# Designing a minibinder for a HEPN domain protein

A tryptophan, with its broad double ring, stands out in a largely helical site on a HEPN domain-containing protein from Flavobacteriaceae. This protein is our target, and the binder is a 71-residue miniprotein. Every structure and effect on binding described here is computed rather than measured.

Target sequence: MVLFLNMAQKKYNAFDHASHNLKAHNYIKESGDFPDWEITTAFYCSLKFFEGSLFPDTYFHPGKEDEGKKRDFRSYNEYKQVFSRFCQGTPHDIMKKFVKHNTTIEIWNSYNDLYDLCHNSRYKNYQIDPRDLIIARESLESIRTYCTDNLK

Starting binder: QRRRRGDGGDYGDDLYDYLDELLRRARRRNGRLTAEEQFFAFVALNLAADDDDDERYRSYFDRFEALFEQQ

In silico complex, binder last:
């Protein structure tokens, strides 16, 4: 309840939003009862960390990465707008392309691991493998650290 | 309940799919949700929140706000 009130009363900041979601994630993790939600919150926290930490900056132009062309982006929203003019894809495809071309191989692997785990955790009626939880935790920490180290 | 690989979907589709399931449950239960369902509805809404004025998000937020008041 408090999280909604704080967001409604403040100017939106994606890094602050990521930090709030991380608190919820940690609460869920410490309970030990909801591994599916632990993974889901890990993935969506990582998305907000990317959005809130890595802009403004110069990145590859969507659709022209093979040409090596770059441009300045004021925000992730501007990156999405440019993506829409030159590429096809869903919101997840936009983030996927951004991370693939504009971060490290280690961060790309962490993103893919979380994306796949999140999809499986929400739509499958299976117990979560403890090894998958370890991967999700390590992936979130890698992304959080990278984003904090590159915070603009 | 397999999800097709590569369909892409909208940002947060898995969150909204969950919220839709909770709305279906509430309809079958005369507006009632368990405490756990209420908590994760709140979590899902918070994860789906964005800076943009999003009609999809606003619709779900308003529906769940009304549902929470009924509890």
């Amino acid at each position: 309840m408090v999280l909604f009130l704080n967001m409604a009363q403040k100017k939106y900041n994606a890094f602050d939003h990521a930090s709030h979601n991380l608190k919820a994630h940690n609460y869920i993790k410490e309970s030990g009862d909801f591994p599916d939600w632990e993974i889901t919150t890990a993935f969506y926290c990582s998305l907000k960390f990317f959005e809130g930490s890595l802009f403004p900056d110069t990145y590859f132009h969507p659709g022209k990465e093979d040409e090596g062309k770059k441009r300045d982006f004021r925000s992730y929203n501007e990156y999405k707008q440019v993506f829409s003019r030159f590429c096809q894809g869903t919101p997840h495809d936009i983030m996927k392309k951004f991370v693939k071309h504009n971060t490290t191989i280690e961060i790309w692997n962490s993103y893919n691991d979380l994306y796949d785990l999140c999809h499986n955790s929400r739509y499958k009626n299976y117990q979560i493998d403890p090894r998958d939880l370890i991967i999700a935790r390590e992936s979130l920490e890698s992304i959080r650290t990278y984003c904090t180290d590159n915070l603009k | 309940q397999r999800r097709r690989r590569g369909d892409g979907g909208d940002y947060g589709d898995d969150l909204y799919d969950y919220l839709d399931e909770l709305l279906r449950r509430a309809r079958r239960r005369n507006g009632r949700l368990t405490a756990e369902e209420q908590f994760f509805a709140f979590v899902a809404l918070n994860l789906a929140a964005d800076d943009d004025d999003d009609e999809r998000y606003r619709s779900y937020f308003d529906r769940f706000e009304a549902l929470f008041e009924q509890q």

Each step makes replacements in the working design, the best binder so far, and is compared with it. Residues belong to the binder unless identified as the target's.

## Step 1: Tyr18His + Glu36Arg

Problem: What happens when helix 1 takes Tyr18His and helix 2 takes Glu36Arg?

Solution: The pair is far inferior by the score. Tyr18 originally rests against target Trp37, and Glu36 against target Phe34, but the variant cannot be placed reliably. Histidine offers a smaller ring and arginine reverses a charge, so either could be responsible.

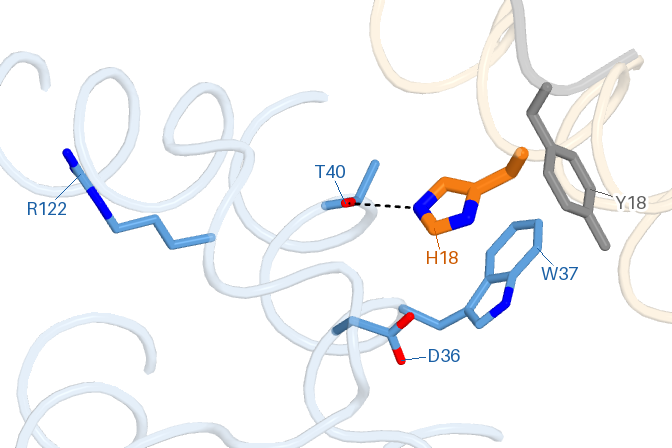
Tyr18His near target Trp37 and Arg122, with the old side chain gray, the new one orange and target residues blue. Each close-up shows one of several predicted models, with close polar atoms joined by dashes; the text follows the consensus of the predictions, so the two can differ.

## Step 2: Gly12Tyr

Problem: How does Gly12Tyr, which adds a ring to helix 1, affect the design?

Solution: It is predicted to boost binding. Glycine only grazes target Tyr44 and His92, whereas tyrosine packs against target Tyr44 and Pro91, probably filling unused space. The binder shifts: Tyr11 gains contact with target Phe43, and Asp14 switches its hydrogen bond from target Tyr44 to His119. This becomes the working design.

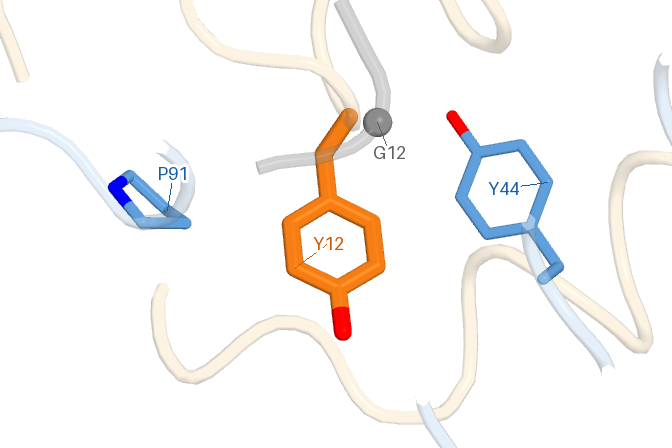
Gly12Tyr beside target Tyr44 and Pro91.

## Step 3: Asp14Glu + Phe39Leu

Problem: What follows from Asp14Glu in helix 1 together with Phe39Leu in helix 2?

Solution: The combination is computed to be strongly unfavorable, and no dependable pose emerges. In the working design, Asp14 hydrogen-bonds to target His119 and touches target Arg122, while Phe39 lies against target Tyr27 and Ile28. Leucine may cover that patch less well, but this step cannot separate the replacements.

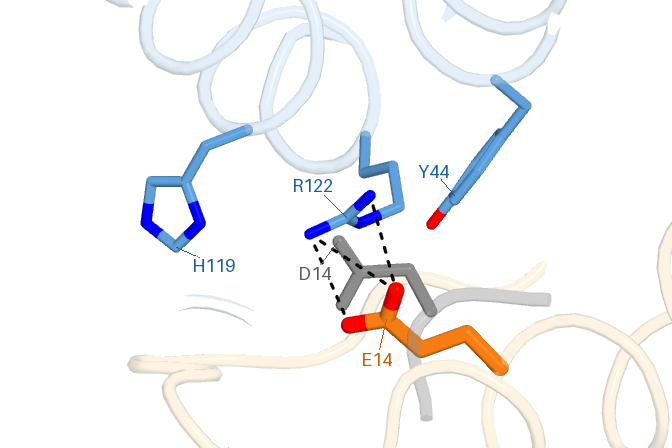
Asp14Glu with target Tyr44, His119 and Arg122.

## Step 4: Phe40Leu + Asn46Ser

Problem: How does helix 2 respond to two smaller side chains, Phe40Leu + Asn46Ser?

Solution: They are predicted to diminish binding sharply, leaving the binder's position uncertain. Phe40 ordinarily nestles among target Ile28, Phe34 and Trp37, while Asn46 merely brushes target Asn21. With more contact to lose, position 40 is the likelier cause.

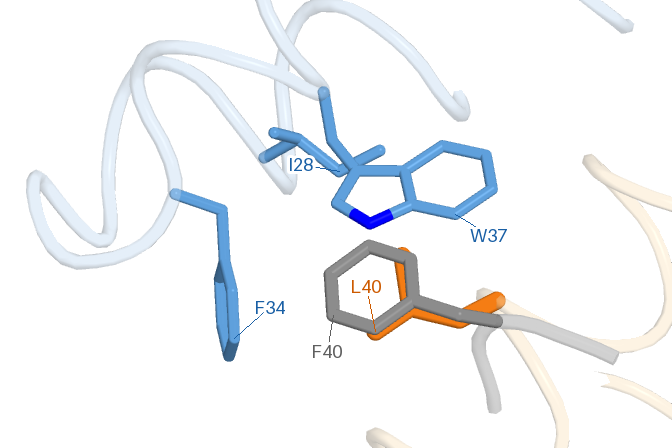
Phe40Leu among target Ile28, Phe34 and Trp37.

## Step 5: Tyr11Glu + Phe40Leu

Problem: What if Phe40Leu is paired with Tyr11Glu, in the loop before helix 1?

Solution: This variant is predicted to be very harmful, with no reliable placement. It removes both the ring in the target's Trp37 cluster and the Tyr11 ring, which touches target Phe43, Tyr44, Leu47, Pro91, His92 and Tyr115. Phe40Leu is shared with step 4, which adds to the suspicion without settling it.

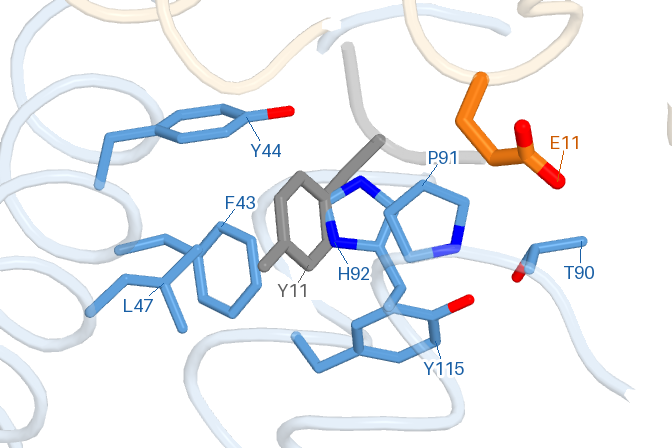
Tyr11Glu with target Phe43, Tyr44, Leu47, Pro91, His92 and Tyr115.

## Step 6: Tyr11Glu + Asn46Ser

Problem: What do Tyr11Glu in the loop and Asn46Ser in helix 2 do together?

Solution: The pair is far superior by the score. Glu11 keeps the backbone hydrogen bond to target Tyr44, lies along target Leu47, Tyr76 and Met95, and hydrogen-bonds to target Tyr76 and the Met95 backbone. Ser46 improves on asparagine's glancing contact, hydrogen-bonding to target Asn21 and, through backbone, to target His17.

As the pose shifts, Asp10 forms a salt bridge with target Lys80, Tyr12 moves from target Pro91 to Leu47 and Lys48, and Asp50 loses its bridge to target Lys48. The new polar pairings plausibly explain the gain, though neither replacement can claim it alone. Both enter the working design.

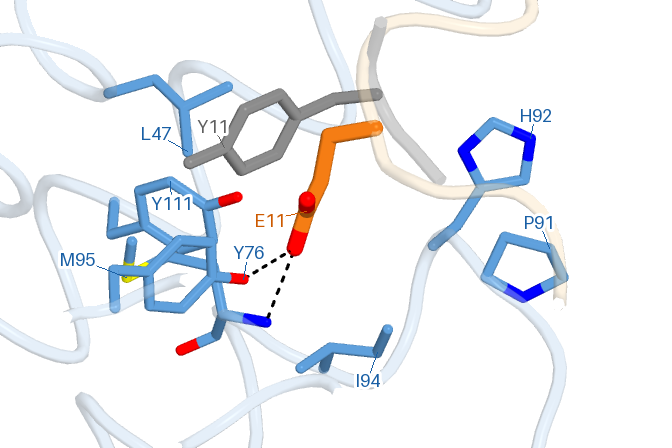
Tyr11Glu near target Leu47, Tyr76 and Met95, with the old binder laid onto the new pose.

## Step 7: Asp14Glu

Problem: What does Asp14Glu do by itself in helix 1?

Solution: It is predicted to be harmless, with no clear benefit, so Asp14 stays. The longer acid preserves the hydrogen bond to target His119 and adds packing against it. This points toward Phe39Leu as the trouble in step 3, although the working design has since changed.

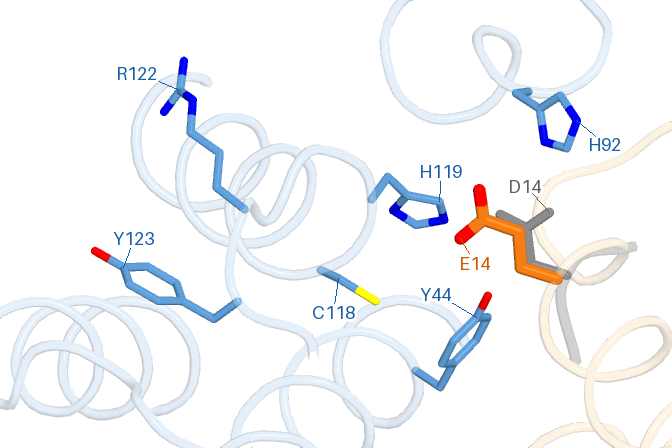
Asp14Glu beside target His119 and Arg122.

## Step 8: Glu11Tyr + Phe42Ala

Problem: How does the design fare with Glu11Tyr in the loop and Phe42Ala in helix 2?

Solution: The result is computed to be highly unfavorable. Tyr11 returns to target Pro91 and His92 and hydrogen-bonds to target Glu51, giving up glutamate's bonds to target Tyr76 and Met95. Ala42 only skims target Ala8, where phenylalanine packed against target Phe4. The shifted binder also loses Asp10's bridge to target Lys80, and new bridges from Asp50 and Asp52 apparently do not compensate. Either replacement may contribute.

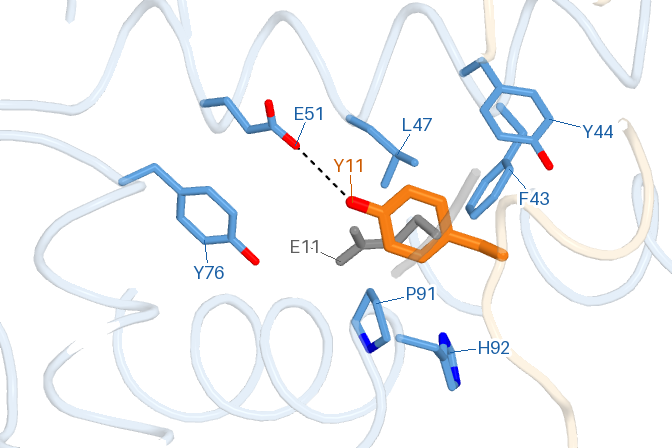
Glu11Tyr with target Tyr44, Leu47, Glu51, Tyr76, Pro91 and His92.

## Step 9: Phe42Ser

Problem: What is the effect of Phe42Ser, a small polar replacement in helix 2?

Solution: It is predicted to diminish binding greatly, and no trustworthy pose remains. Serine cannot supply the nonpolar surface that Phe42 presents to target Phe4. Together with step 8, this suggests that position 42 needs hydrophobic bulk.

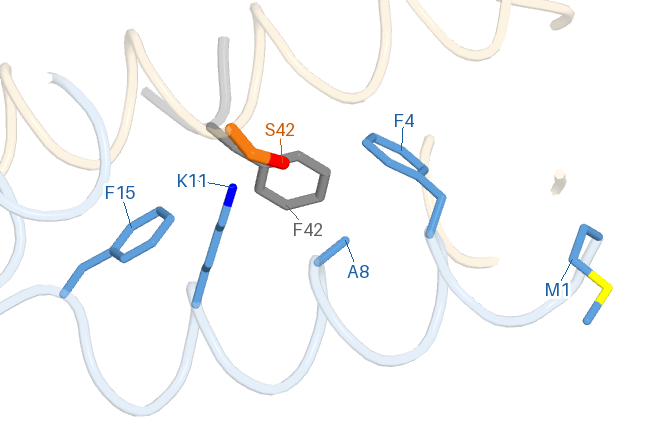
Phe42Ser near target Met1, Phe4 and Ala8.

## Step 10: Phe40Leu + Leu45Ile

Problem: What comes of Phe40Leu + Leu45Ile, both of which keep helix 2 hydrophobic?

Solution: By the score, the variant is markedly inferior. Leu40 still meets target Phe34 and Trp37 but misses Ile28, while position 45 has no persistent target contact in either form. The binder moves, breaking Asp10's bridge to target Lys80 and Asp14's bond to target His119, and bringing Glu11 near the like charge of target Glu51.

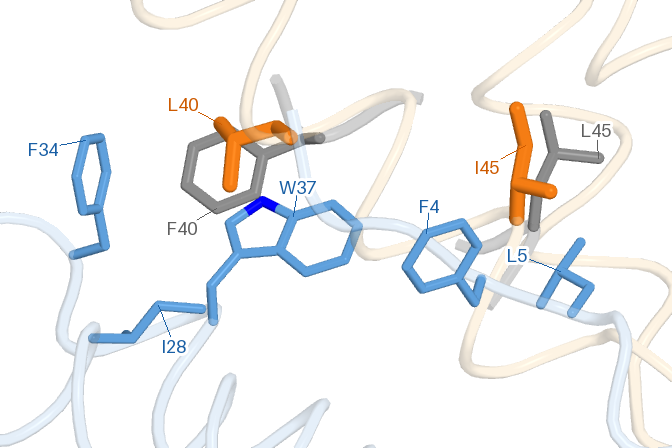
Phe40Leu + Leu45Ile with target Phe4, Leu5, Ile28, Phe34 and Trp37.

## Step 11: Asp10Ser

Problem: What happens when Asp10Ser takes a charge out of the loop?

Solution: The replacement is predicted to be very harmful. The salt bridge to target Lys80 disappears, and serine hardly reaches target Pro91. In the altered pose Glu11 pairs with target Lys80 instead, approaching target Glu51 and abandoning its bonds to target Tyr76 and Met95. Asp10 therefore seems to hold the lysine while leaving its neighbor free for other partners.

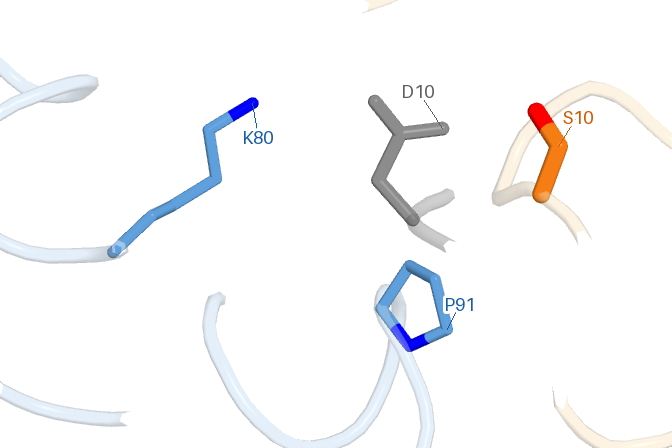
Asp10Ser with target Lys80 and Pro91.

## Step 12: Asp10Gln + Phe40His

Problem: How do Asp10Gln in the loop and Phe40His in helix 2 compare with the working design?

Solution: They are computed to be strongly unfavorable, and the complex cannot be modelled with confidence. Neutral glutamine cannot form a salt bridge with target Lys80, and histidine brings a more polar ring to target Ile28, Phe34 and Trp37. Both are plausible causes.

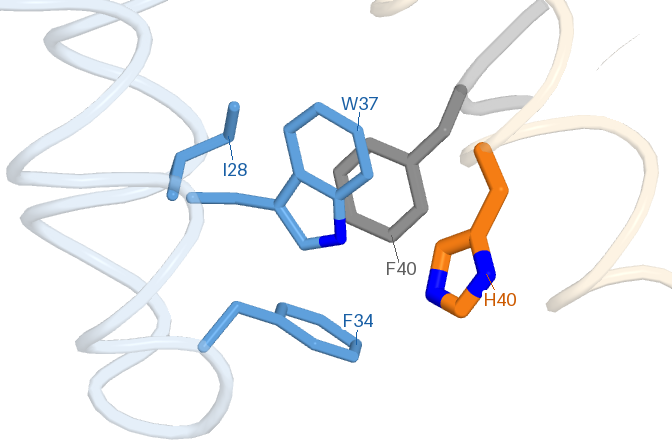
Phe40His among target Ile28, Phe34 and Trp37.

## Step 13: Arg5Gln + Glu65Asn

Problem: What results from Arg5Gln near the N-terminus and Glu65Asn in helix 3?

Solution: This pair is far inferior by the score and yields no convincing pose. Arg5 rests against target Ser84 in the working design, and Glu65 has no lasting partner on the target. These sparse contacts do not explain so large a loss.

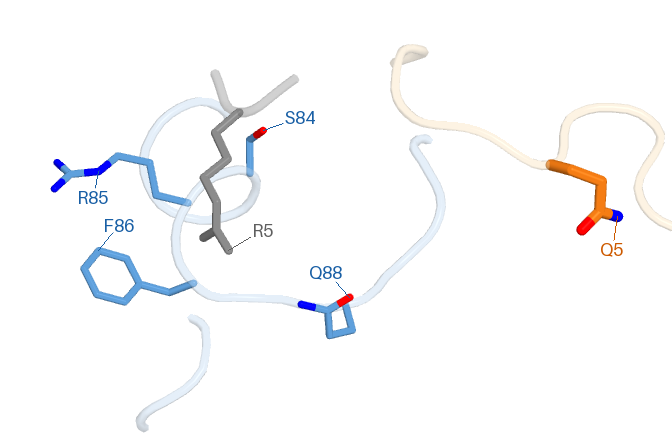
Arg5Gln near target Ser84, Arg85, Phe86 and Gln88, with the variant laid onto the earlier design's pose.

## Step 14: Phe40Leu

Problem: What does Phe40Leu do in helix 2 with no accompanying replacement?

Solution: Alone, it is predicted to diminish binding severely. Leucine again retains target Phe34 and Trp37 but loses Ile28. Leu15 gains contact with target Trp37 as the binder shifts, while Asp10 and Asp14 lose their bonds to target Lys80 and His119. The phenyl ring probably seats the binder by spanning the whole cluster, and its loss could account for steps 4, 5 and 10.

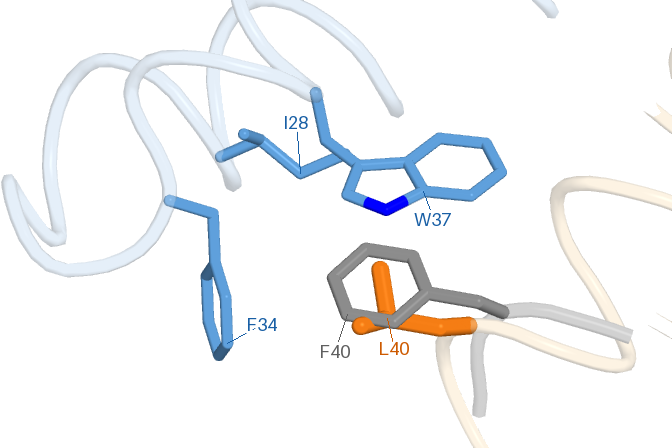
Phe40Leu beside target Ile28, Phe34 and Trp37.

## Step 15: Ala49Val

Problem: How is Ala49Val received in the loop after helix 2?

Solution: It is computed to be roughly neutral, and Ala49 is kept. Valine preserves the packing against target His17 and the backbone hydrogen bond to target Lys48, and also engages target Tyr12. There seems to be room here, but extra contact need not improve a design.

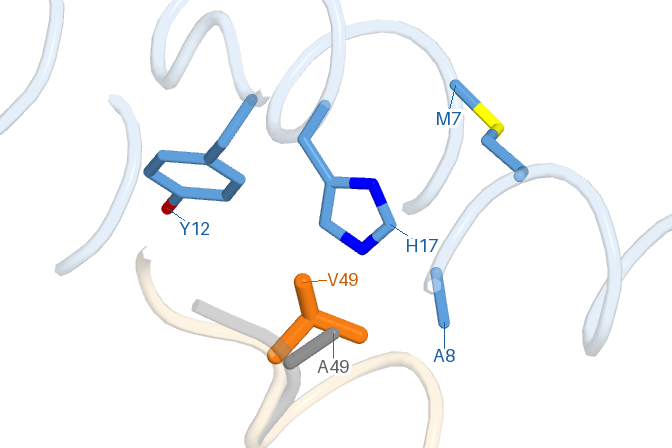
Ala49Val near target Tyr12 and His17.

## Step 16: Glu36Asp + Glu65Ser

Problem: What follows when Glu36Asp and Glu65Ser shorten side chains in helices 2 and 3?

Solution: The pair is predicted to be very harmful. Asp36 still touches target Phe34, and Ser65 just brushes target Leu5, so local contacts explain little. Farther away, the pose change costs Asp10 its bridge to target Lys80 and Glu11 its hold on target Leu47 and Tyr76. Which replacement causes this is unresolved.

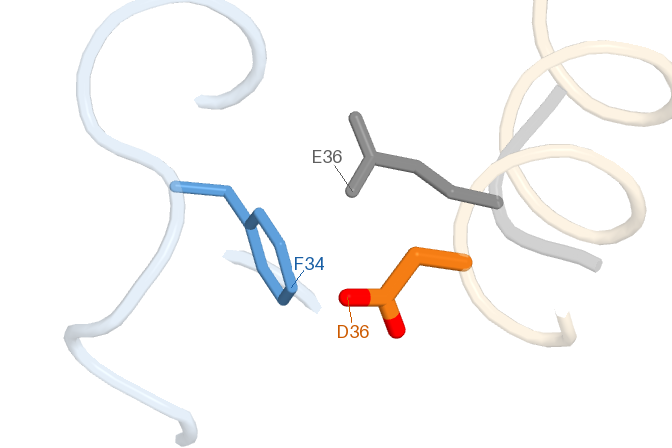
Glu36Asp beside target Phe34.

## Step 17: Asp50Glu + Phe68Leu

Problem: What do Asp50Glu in the loop after helix 2 and Phe68Leu in helix 3 change?

Solution: The variant is about level by the score and is not adopted. Asp50 scarcely meets target Asn77, whereas Glu50 reaches target Lys48 for a salt bridge but also nears target Glu51. Attraction and repulsion may cancel. Neither residue at position 68 makes steady contact with the target.

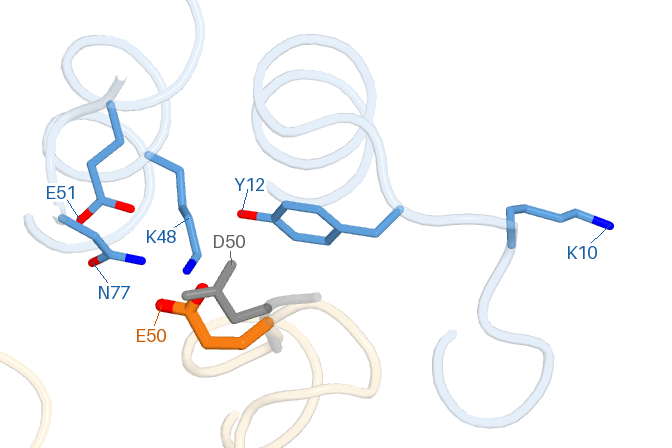
Asp50Glu with target Lys48, Glu51 and Asn77.

## The final design

The best design comes from step 6 and carries Tyr11Glu + Gly12Tyr + Asn46Ser. It is far superior to the start by the score, and its interface is predicted with confidence.

Final binder: QRRRRGDGGDEYDDLYDYLDELLRRARRRNGRLTAEEQFFAFVALSLAADDDDDERYRSYFDRFEALFEQQ

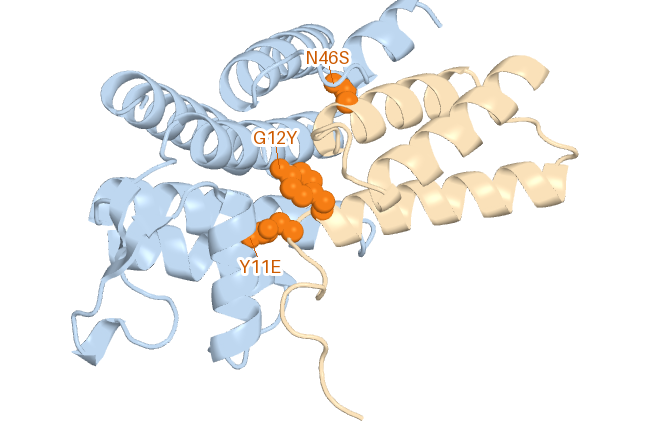
The final complex, with the target pale blue, the binder pale orange and side chains that differ from the start as orange spheres.

## What this target wants

The predictions favor a hydrophobic face on helix 2, with Phe40 spanning target Ile28, Phe34 and Trp37, and Phe42 against target Phe4. Phe39, Val43, Leu47 and, from helix 1, Tyr18 extend this surface, though none is tested alone. At position 12 they favor tyrosine over glycine, with the ring finally lying against target Tyr44, Leu47, Lys48 and Glu51.

Among polar contacts, they favor an acid at position 10 for target Lys80 and accept either acid at 14 for target His119. Glu11, bonded to target Tyr76 and Met95, and Ser46, bonded to target His17 and Asn21, are favored as a pair.

The predictions argue against shrinking the rings at 40 and 42 or neutralizing Asp10. They also suggest caution at Arg5, Glu36 and Glu65, and with crowding acids near target Glu51. Added contacts at 49 and 50 bring no clear predicted gain.